Target, the Toprim domain of recombination protein RecR from Endomicrobium trichonymphae: NIVCVVETPQDLIAVSKVEDYKGLYFVLGGALSPLDAVGPDDIRIDKLIKRLKRDSINEVIIATDADSKGEITAVYLADIIKILGIKVTRLGYGLP

Starting nanobody, numbered sequentially rather than by an antibody scheme: QVQLVESGGGMVQPGGSLRLSCAASGFTFSDYEMYWVRRAPGKGPEWVSTINVESTWINYADSVKGRFTISRDNAKNTLYLQMNSLKPEDTALYYCAALPERRPRIHWGQGTQVTVSS

The two are predicted to dock like this:
């Protein structure tokens, strides 16, 4: 099973409209932002981790925004999720 | 068979109110995060509001915050949207959507039309 992680409900609508992806989605409810004091406890990371364990997910696609907050969030999530032995793929990160 | 059926739309003057309902069947409603999404004429879908299963995580688009209230009654398998202080810009086809945790597809309703005009 594969889960696609997005930042906001608006992102969910946008991604689900244009992608051939037919797997699961998870909405974080925001992005990590040290400057705005938004930490891991301020978005739904704990719920994501619980769901990944509960449903035996074997791959996560991180589709956070391609900006500084989205990248900080993607790195944080990738580190945690890889410890669980789950494959991580970053969507929308296109810098060669 | 999964069904989401919206109702409560109609024609109303600016400043008026409407209450939308979304009746769910064919799935365990209390396990789903629910969404209201609208599509105005000539525009793409716009997220309006979201509510989690326990009604403890509720969010609104900036354009409706303070005017719209999302709620759910898990015993009746029904999602609601109370829309107050309606503006012409709120004219749209309003859909409910259910985001499953364990199934791959988002469930969508057919929509109910809301028209706000003088």
């Amino acid at each position: 099973n594969i889960v696609c992680v997005v930042e906001t409900p608006q992102d969910l609508i946008a991604v689900s409209k244009v992608e051939d992806y037919k797997g699961l989605y998870f909405v974080l409810g925001g992005a990590l932002s040290p400057l705005d004091a938004v930490g891991p406890d301020d978005i739904r990371i704990d719920k994501l981790i619980k769901r990944l364990k509960r449903d035996s997910i074997n791959e996560v696609i991180i589709a956070t925004d391609a900006d500084s907050k989205g990248e900080i969030t993607a790195v944080y999530l990738a580190d945690i999720i890889k410890i669980l032995g789950i494959k991580v793929t970053r969507l929308g990160y296109g810098l060669p | 068979q999964v069904q989401l059926v919206e109702s409560g739309g109609g024609m109303v003057q600016p400043g008026g109110s409407l209450r939308l309902s979304c009746a769910a069947s064919g799935f365990t409603f209390s396990d789903y995060e629910m969404y209201w999404v609208r599509r105005a004429p000539g525009k793409g879908p716009e997220w309006v509001s979201t509510i989690n299963v326990e009604s403890t995580w509720i969010n609104y688009a900036d354009s409706v915050k303070g005017r719209f209230t999302i709620s759910r009654d898990n015993a009746k398998n029904t999602l609601y949207l109370q829309m107050n202080s309606l503006k012409p810009e709120d004219t749209a086809l309003y859909y409910c959507a259910a985001l499953p945790e364990r199934r791959p597809r988002i469930h969508w309703g057919q929509g109910t039309q809301v028209t706000v005009s003088s």

All structures and effects described here are a model's predictions, plausible but not checked by experiment.

## Trial 1: Arg103 to Lys

Changing the nanobody's Arg103 to Lys, in CDR3, was predicted to be neutral. Both side chains only grazed target Leu24, so there was probably little to gain or lose. Binder Arg105 also came near the like-charged target Lys22. The starting design remained the template.

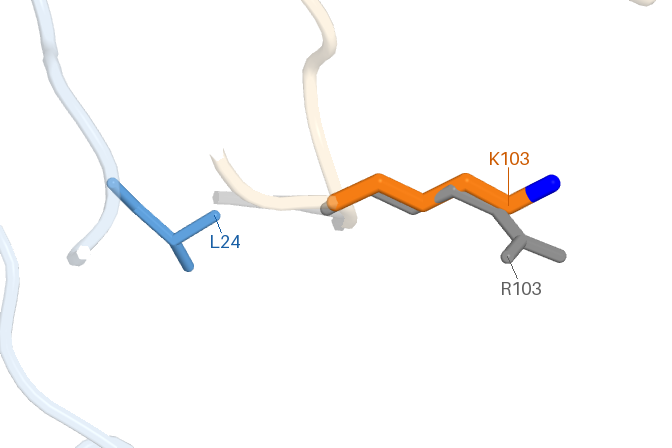
Arg103 (gray) to Lys (orange), with target Leu24 (blue). The close-ups each come from a single predicted structure, whose polar contacts are dashed; the discussion ignores those that don't recur across predictions.

## Trial 2: Glu101 to Tyr

Glu101 to Tyr, also in CDR3, gave a poorer predicted binder. The glutamate had rested against target Arg51 and formed a salt bridge with target Arg54, a pairing that uncharged tyrosine cannot make. The variant could not be placed reliably, leaving its contacts unknown.

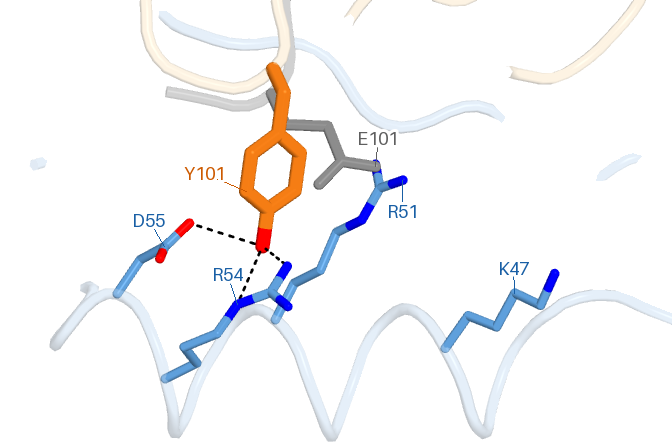
Glu101 to Tyr, with target Lys47, Arg51, Arg54 and Asp55.

## Trial 3: Tyr35 to Ser

With Tyr35 to Ser in CDR1, computed binding went down. The ring had lain against Pro9 and Leu12 on a target helix. Serine was probably too small to cover this nonpolar patch, although the variant's position on the target was uncertain.

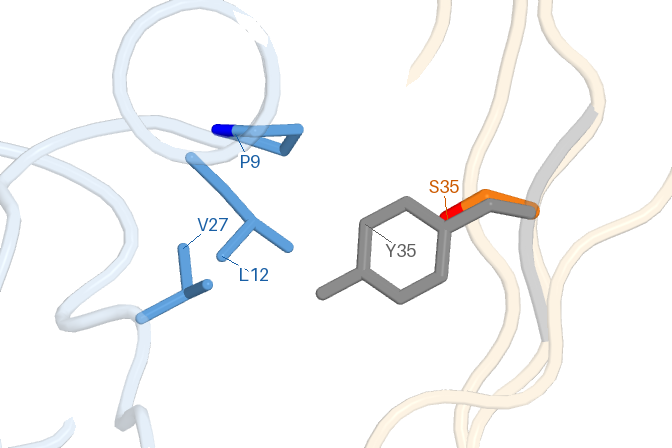
Tyr35 to Ser, overlaid on the template's pose, with target Pro9, Leu12 and Val27.

## Trial 4: Pro104 to Ala

Pro104 to Ala in CDR3 left predicted binding about the same. Proline had sat against Gly23 in a target loop, whereas alanine only brushed that residue and neighbouring Lys22. A new contact between binder Leu99 and target Tyr25 may have compensated. The template kept proline.

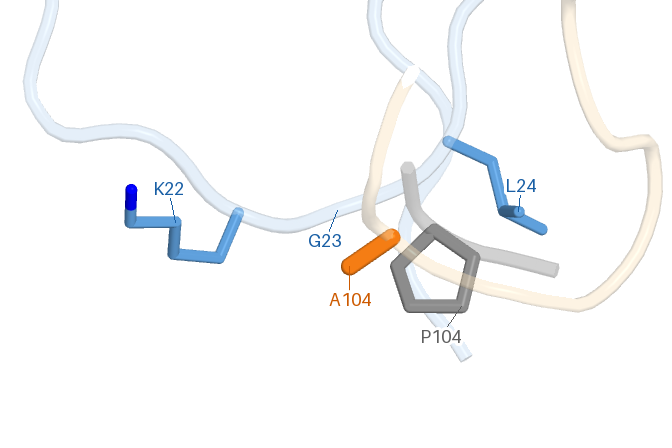
Pro104 to Ala, with target Lys22, Gly23 and Leu24.

## Trial 5: Glu33 to Tyr

The CDR1 change Glu33 to Tyr was predicted to be deleterious. Glutamate had made salt bridges to both Arg44 and Lys47 of the target. No dependable bound arrangement emerged for the variant, but losing the charge that served both partners was a likely cause.

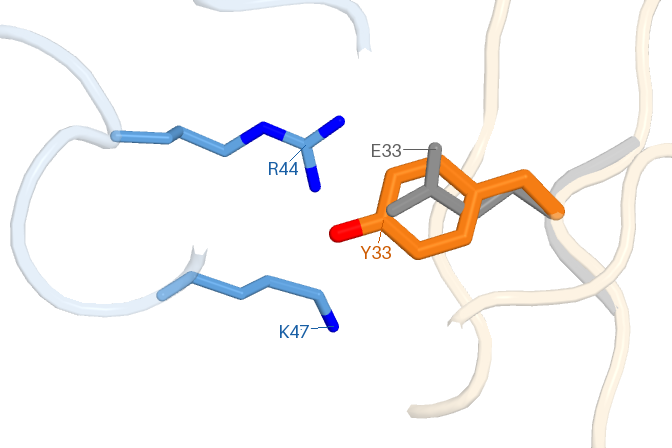
Glu33 to Tyr, overlaid on the template's pose, with target Arg44 and Lys47.

## Trial 6: Asn52 to Asp

Asn52 to Asp, in CDR2, gave a better predicted binder and became the template. Asparagine had made no consistent contact, while aspartate just reached target Arg44 and Lys47. The two side chains are nearly the same shape, so the gain probably came from added negative charge beside this basic pair.

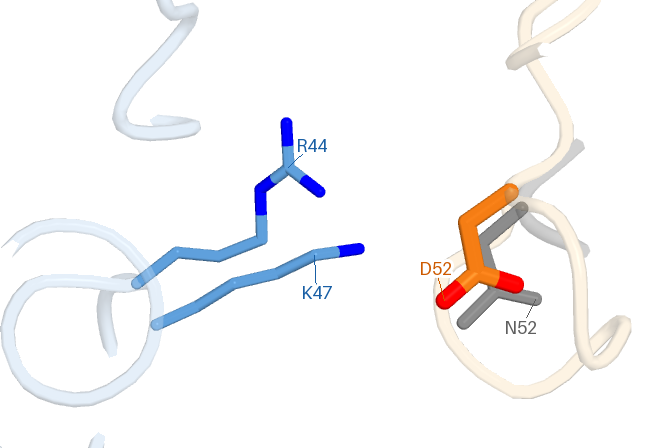
Asn52 to Asp, with target Arg44 and Lys47.

## Trial 7: Asp52 to Ser

After the change Asp52 to Ser, predicted binding was weaker. The light contacts with target Arg44 and Lys47 disappeared, although binder Trp57 gained one with target Pro9. Serine, like asparagine, is polar but uncharged, which again suggested that the charge mattered. Asp52 stayed.

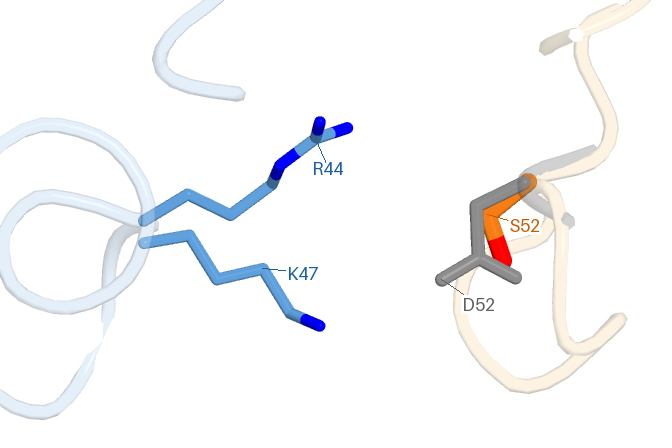
Asp52 to Ser, with target Arg44 and Lys47.

## Trial 8: Glu101 to His

Glu101 to His was inferior by the score. Histidine kept a backbone hydrogen bond with target Arg51 and leaned against that residue, but the salt bridge to target Arg54 was gone. Contact with this helix apparently could not substitute for charge pairing.

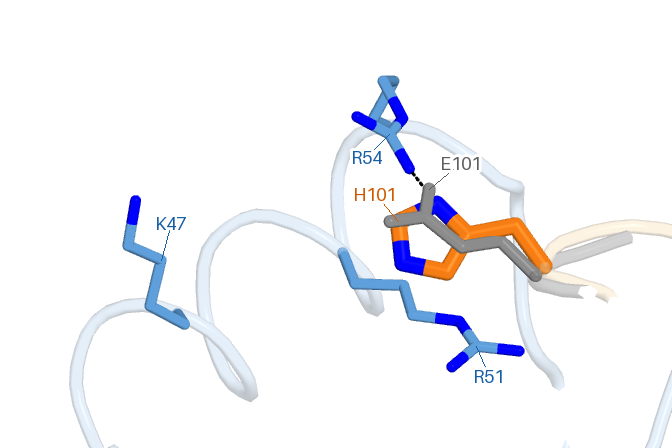
Glu101 to His, with target Lys47, Arg51 and Arg54.

## Trial 9: Glu33 to Gln

With Glu33 to Gln, computed binding went down sharply. Glutamine preserves glutamate's size and can still form hydrogen bonds, so the result pointed to the salt bridges with target Arg44 and Lys47. The modelled complex was too uncertain to show what glutamine did instead.

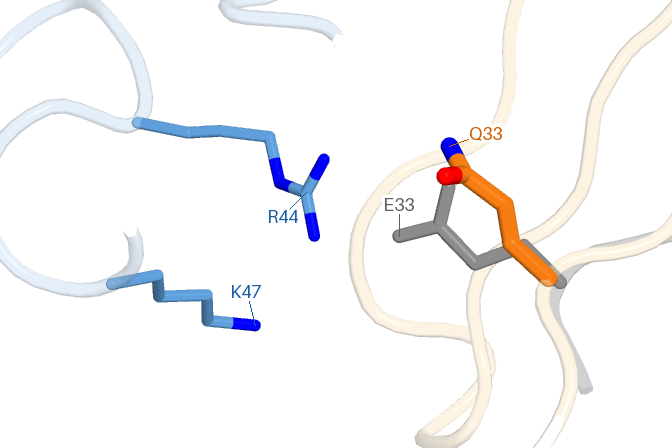
Glu33 to Gln, with target Arg44 and Lys47.

## Trial 10: Glu101 to Trp

Glu101 to Trp produced a far poorer predicted binder. Tryptophan could not replace the salt bridge to target Arg54, and its bulk may also have disturbed the backbone hydrogen bond with target Arg51. Without a trustworthy placement, that remained conjecture.

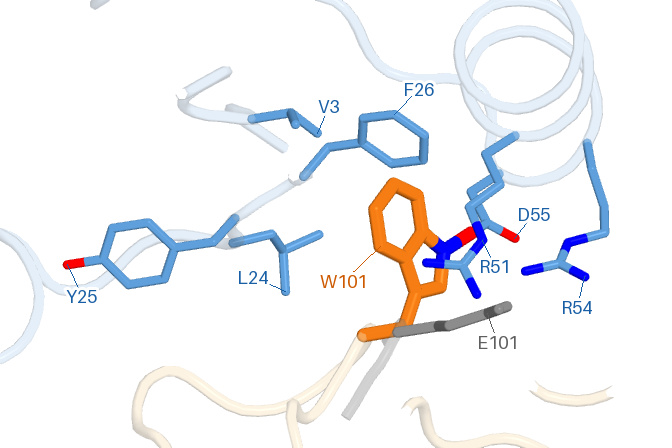
Glu101 to Trp, with target residues including Tyr25, Arg51, Arg54 and Asp55.

## Trial 11: Arg102 to Gln

Arg102 to Gln in CDR3 was predicted to be neutral and was not adopted. Arginine had formed a salt bridge with target Asp55 while lying near the positive target Arg54. Glutamine only skimmed those two and target Leu24. Removing an attraction and a repulsion together may have balanced out.

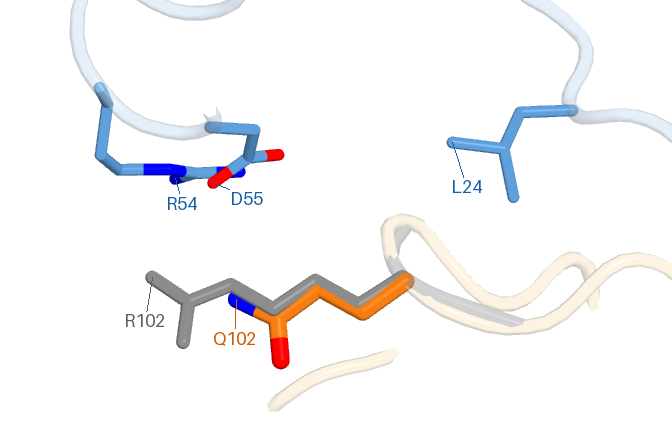
Arg102 to Gln, with target Leu24, Arg54 and Asp55.

## Trial 12: Glu33 to Tyr

Glu33 to Tyr, repeated on the template carrying Asp52, made predicted binding much weaker. The acid that had paired with target Arg44 and Lys47 was again removed, and the variant's placement was again doubtful. The nearby binder Asp52 seemed unable to stand in for it.

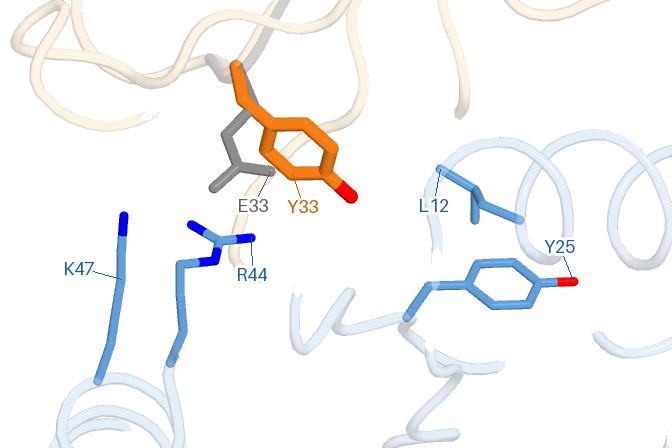
Glu33 to Tyr, overlaid on the template's pose, with target Leu12, Tyr25, Arg44 and Lys47.

## Trial 13: Pro100 to Ser

Pro100 to Ser in CDR3 was predicted to be beneficial and was carried forward. Both residues made only marginal contact with target Arg51, so local contacts did not explain the gain. In the binder's framework, Pro45 gained a backbone hydrogen bond with target Gln10, and Trp47 came against target Ile13. Releasing proline's constraint on the loop may have let the nanobody settle differently.

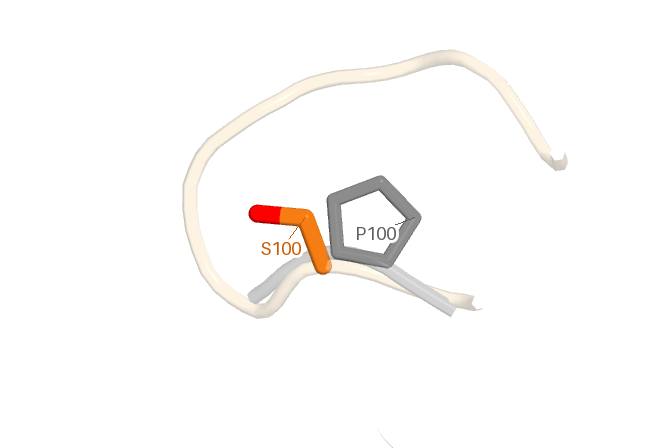
Pro100 to Ser, with no target residue near enough to draw.

## Trial 14: Ile106 to Leu

With Ile106 to Leu in CDR3, computed binding went up, and the change joined the template. Leucine kept the contact with target Leu12 and also reached Ser16, one turn along the same helix, while binder Trp108 came against target Ile13. Branching farther from the backbone probably suited this surface better.

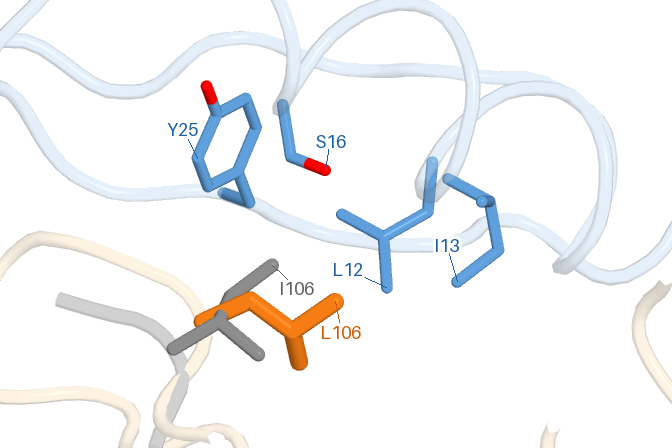
Ile106 to Leu, with target Leu12, Ile13, Ser16 and Tyr25.

## Trial 15: Tyr35 to Trp

Tyr35 to Trp was far inferior by the score. The larger ring still covered target Pro9 and Leu12 and extended to Ile13. Elsewhere, however, binder Trp57, Leu99 and Leu106 lost their respective contacts with target Val27, Tyr25 and Ser16. The extra bulk may have propped the surrounding surfaces apart.

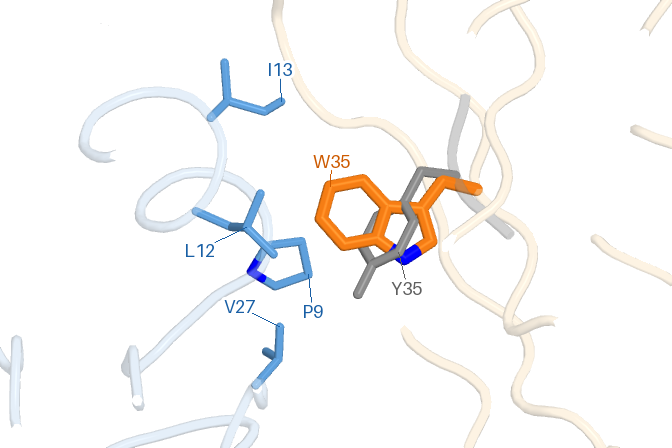
Tyr35 to Trp, with target Pro9, Leu12, Ile13 and Val27.

## Trial 16: Leu106 to Val

Leu106 to Val gave weaker predicted binding, so leucine stayed. Both side chains met target Leu12 and Ser16, and the contacts alone did not explain the drop. Valine, like isoleucine, branches next to the backbone and may have fitted the helix less snugly.

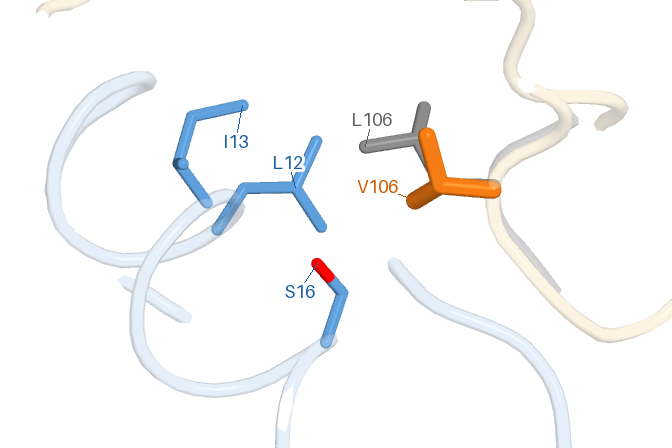
Leu106 to Val, with target Leu12, Ile13 and Ser16.

## Trial 17: Arg102 to Lys

Arg102 to Lys left computed binding essentially unchanged, and the template was retained. In this template, arginine lay near target Arg54 without bridging to target Asp55. Lysine made that salt bridge but remained close to the like charge, which may have limited its value.

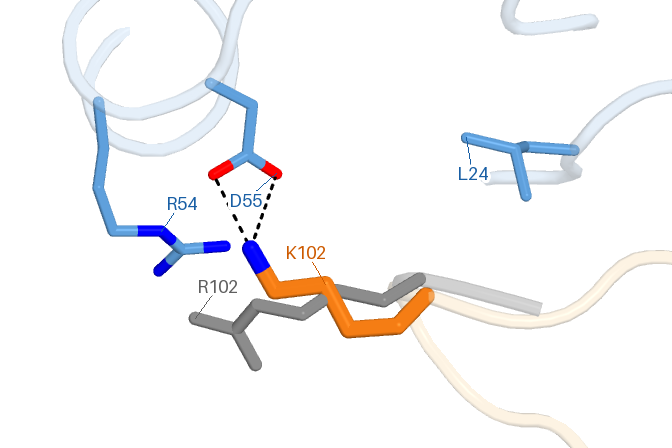
Arg102 to Lys, with target Leu24, Arg54 and Asp55.

## What the predictions favored

The best design carried Asn52 to Asp, Pro100 to Ser and Ile106 to Leu, and was a far better predicted binder than the start.

Its sequence: QVQLVESGGGMVQPGGSLRLSCAASGFTFSDYEMYWVRRAPGKGPEWVSTIDVESTWINYADSVKGRFTISRDNAKNTLYLQMNSLKPEDTALYYCAALSERRPRLHWGQGTQVTVSS

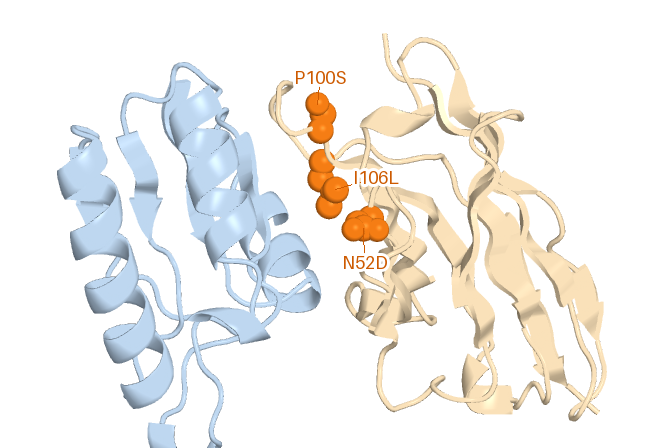
The final complex, with the target pale blue, the binder pale orange and side chains that differ from the start as orange spheres.

The predictions favored acidic binder residues facing the target's basic ones: Glu33, supported by Asp52, at target Arg44 and Lys47, and Glu101 at target Arg51 and Arg54. Along the target helix from Pro9 to Ser16, they favored a close fit, with Tyr preferred to Ser or Trp at binder position 35, and Leu to Ile or Val at 106. Framework residues Val37, Pro45, Trp47 and Trp108 also lined this helix, and binder Trp57 covered target Val27, Gly29 and Arg44, though none of these was varied.

Elsewhere in CDR3, Ser was preferred to Pro at 100, while the changes tried at 102 to 104 mattered little. The changes to avoid, by these predictions, were removing the negative charge at binder position 33, 52 or 101, shrinking or enlarging Tyr35, and placing a side chain that branches next to the backbone at 106.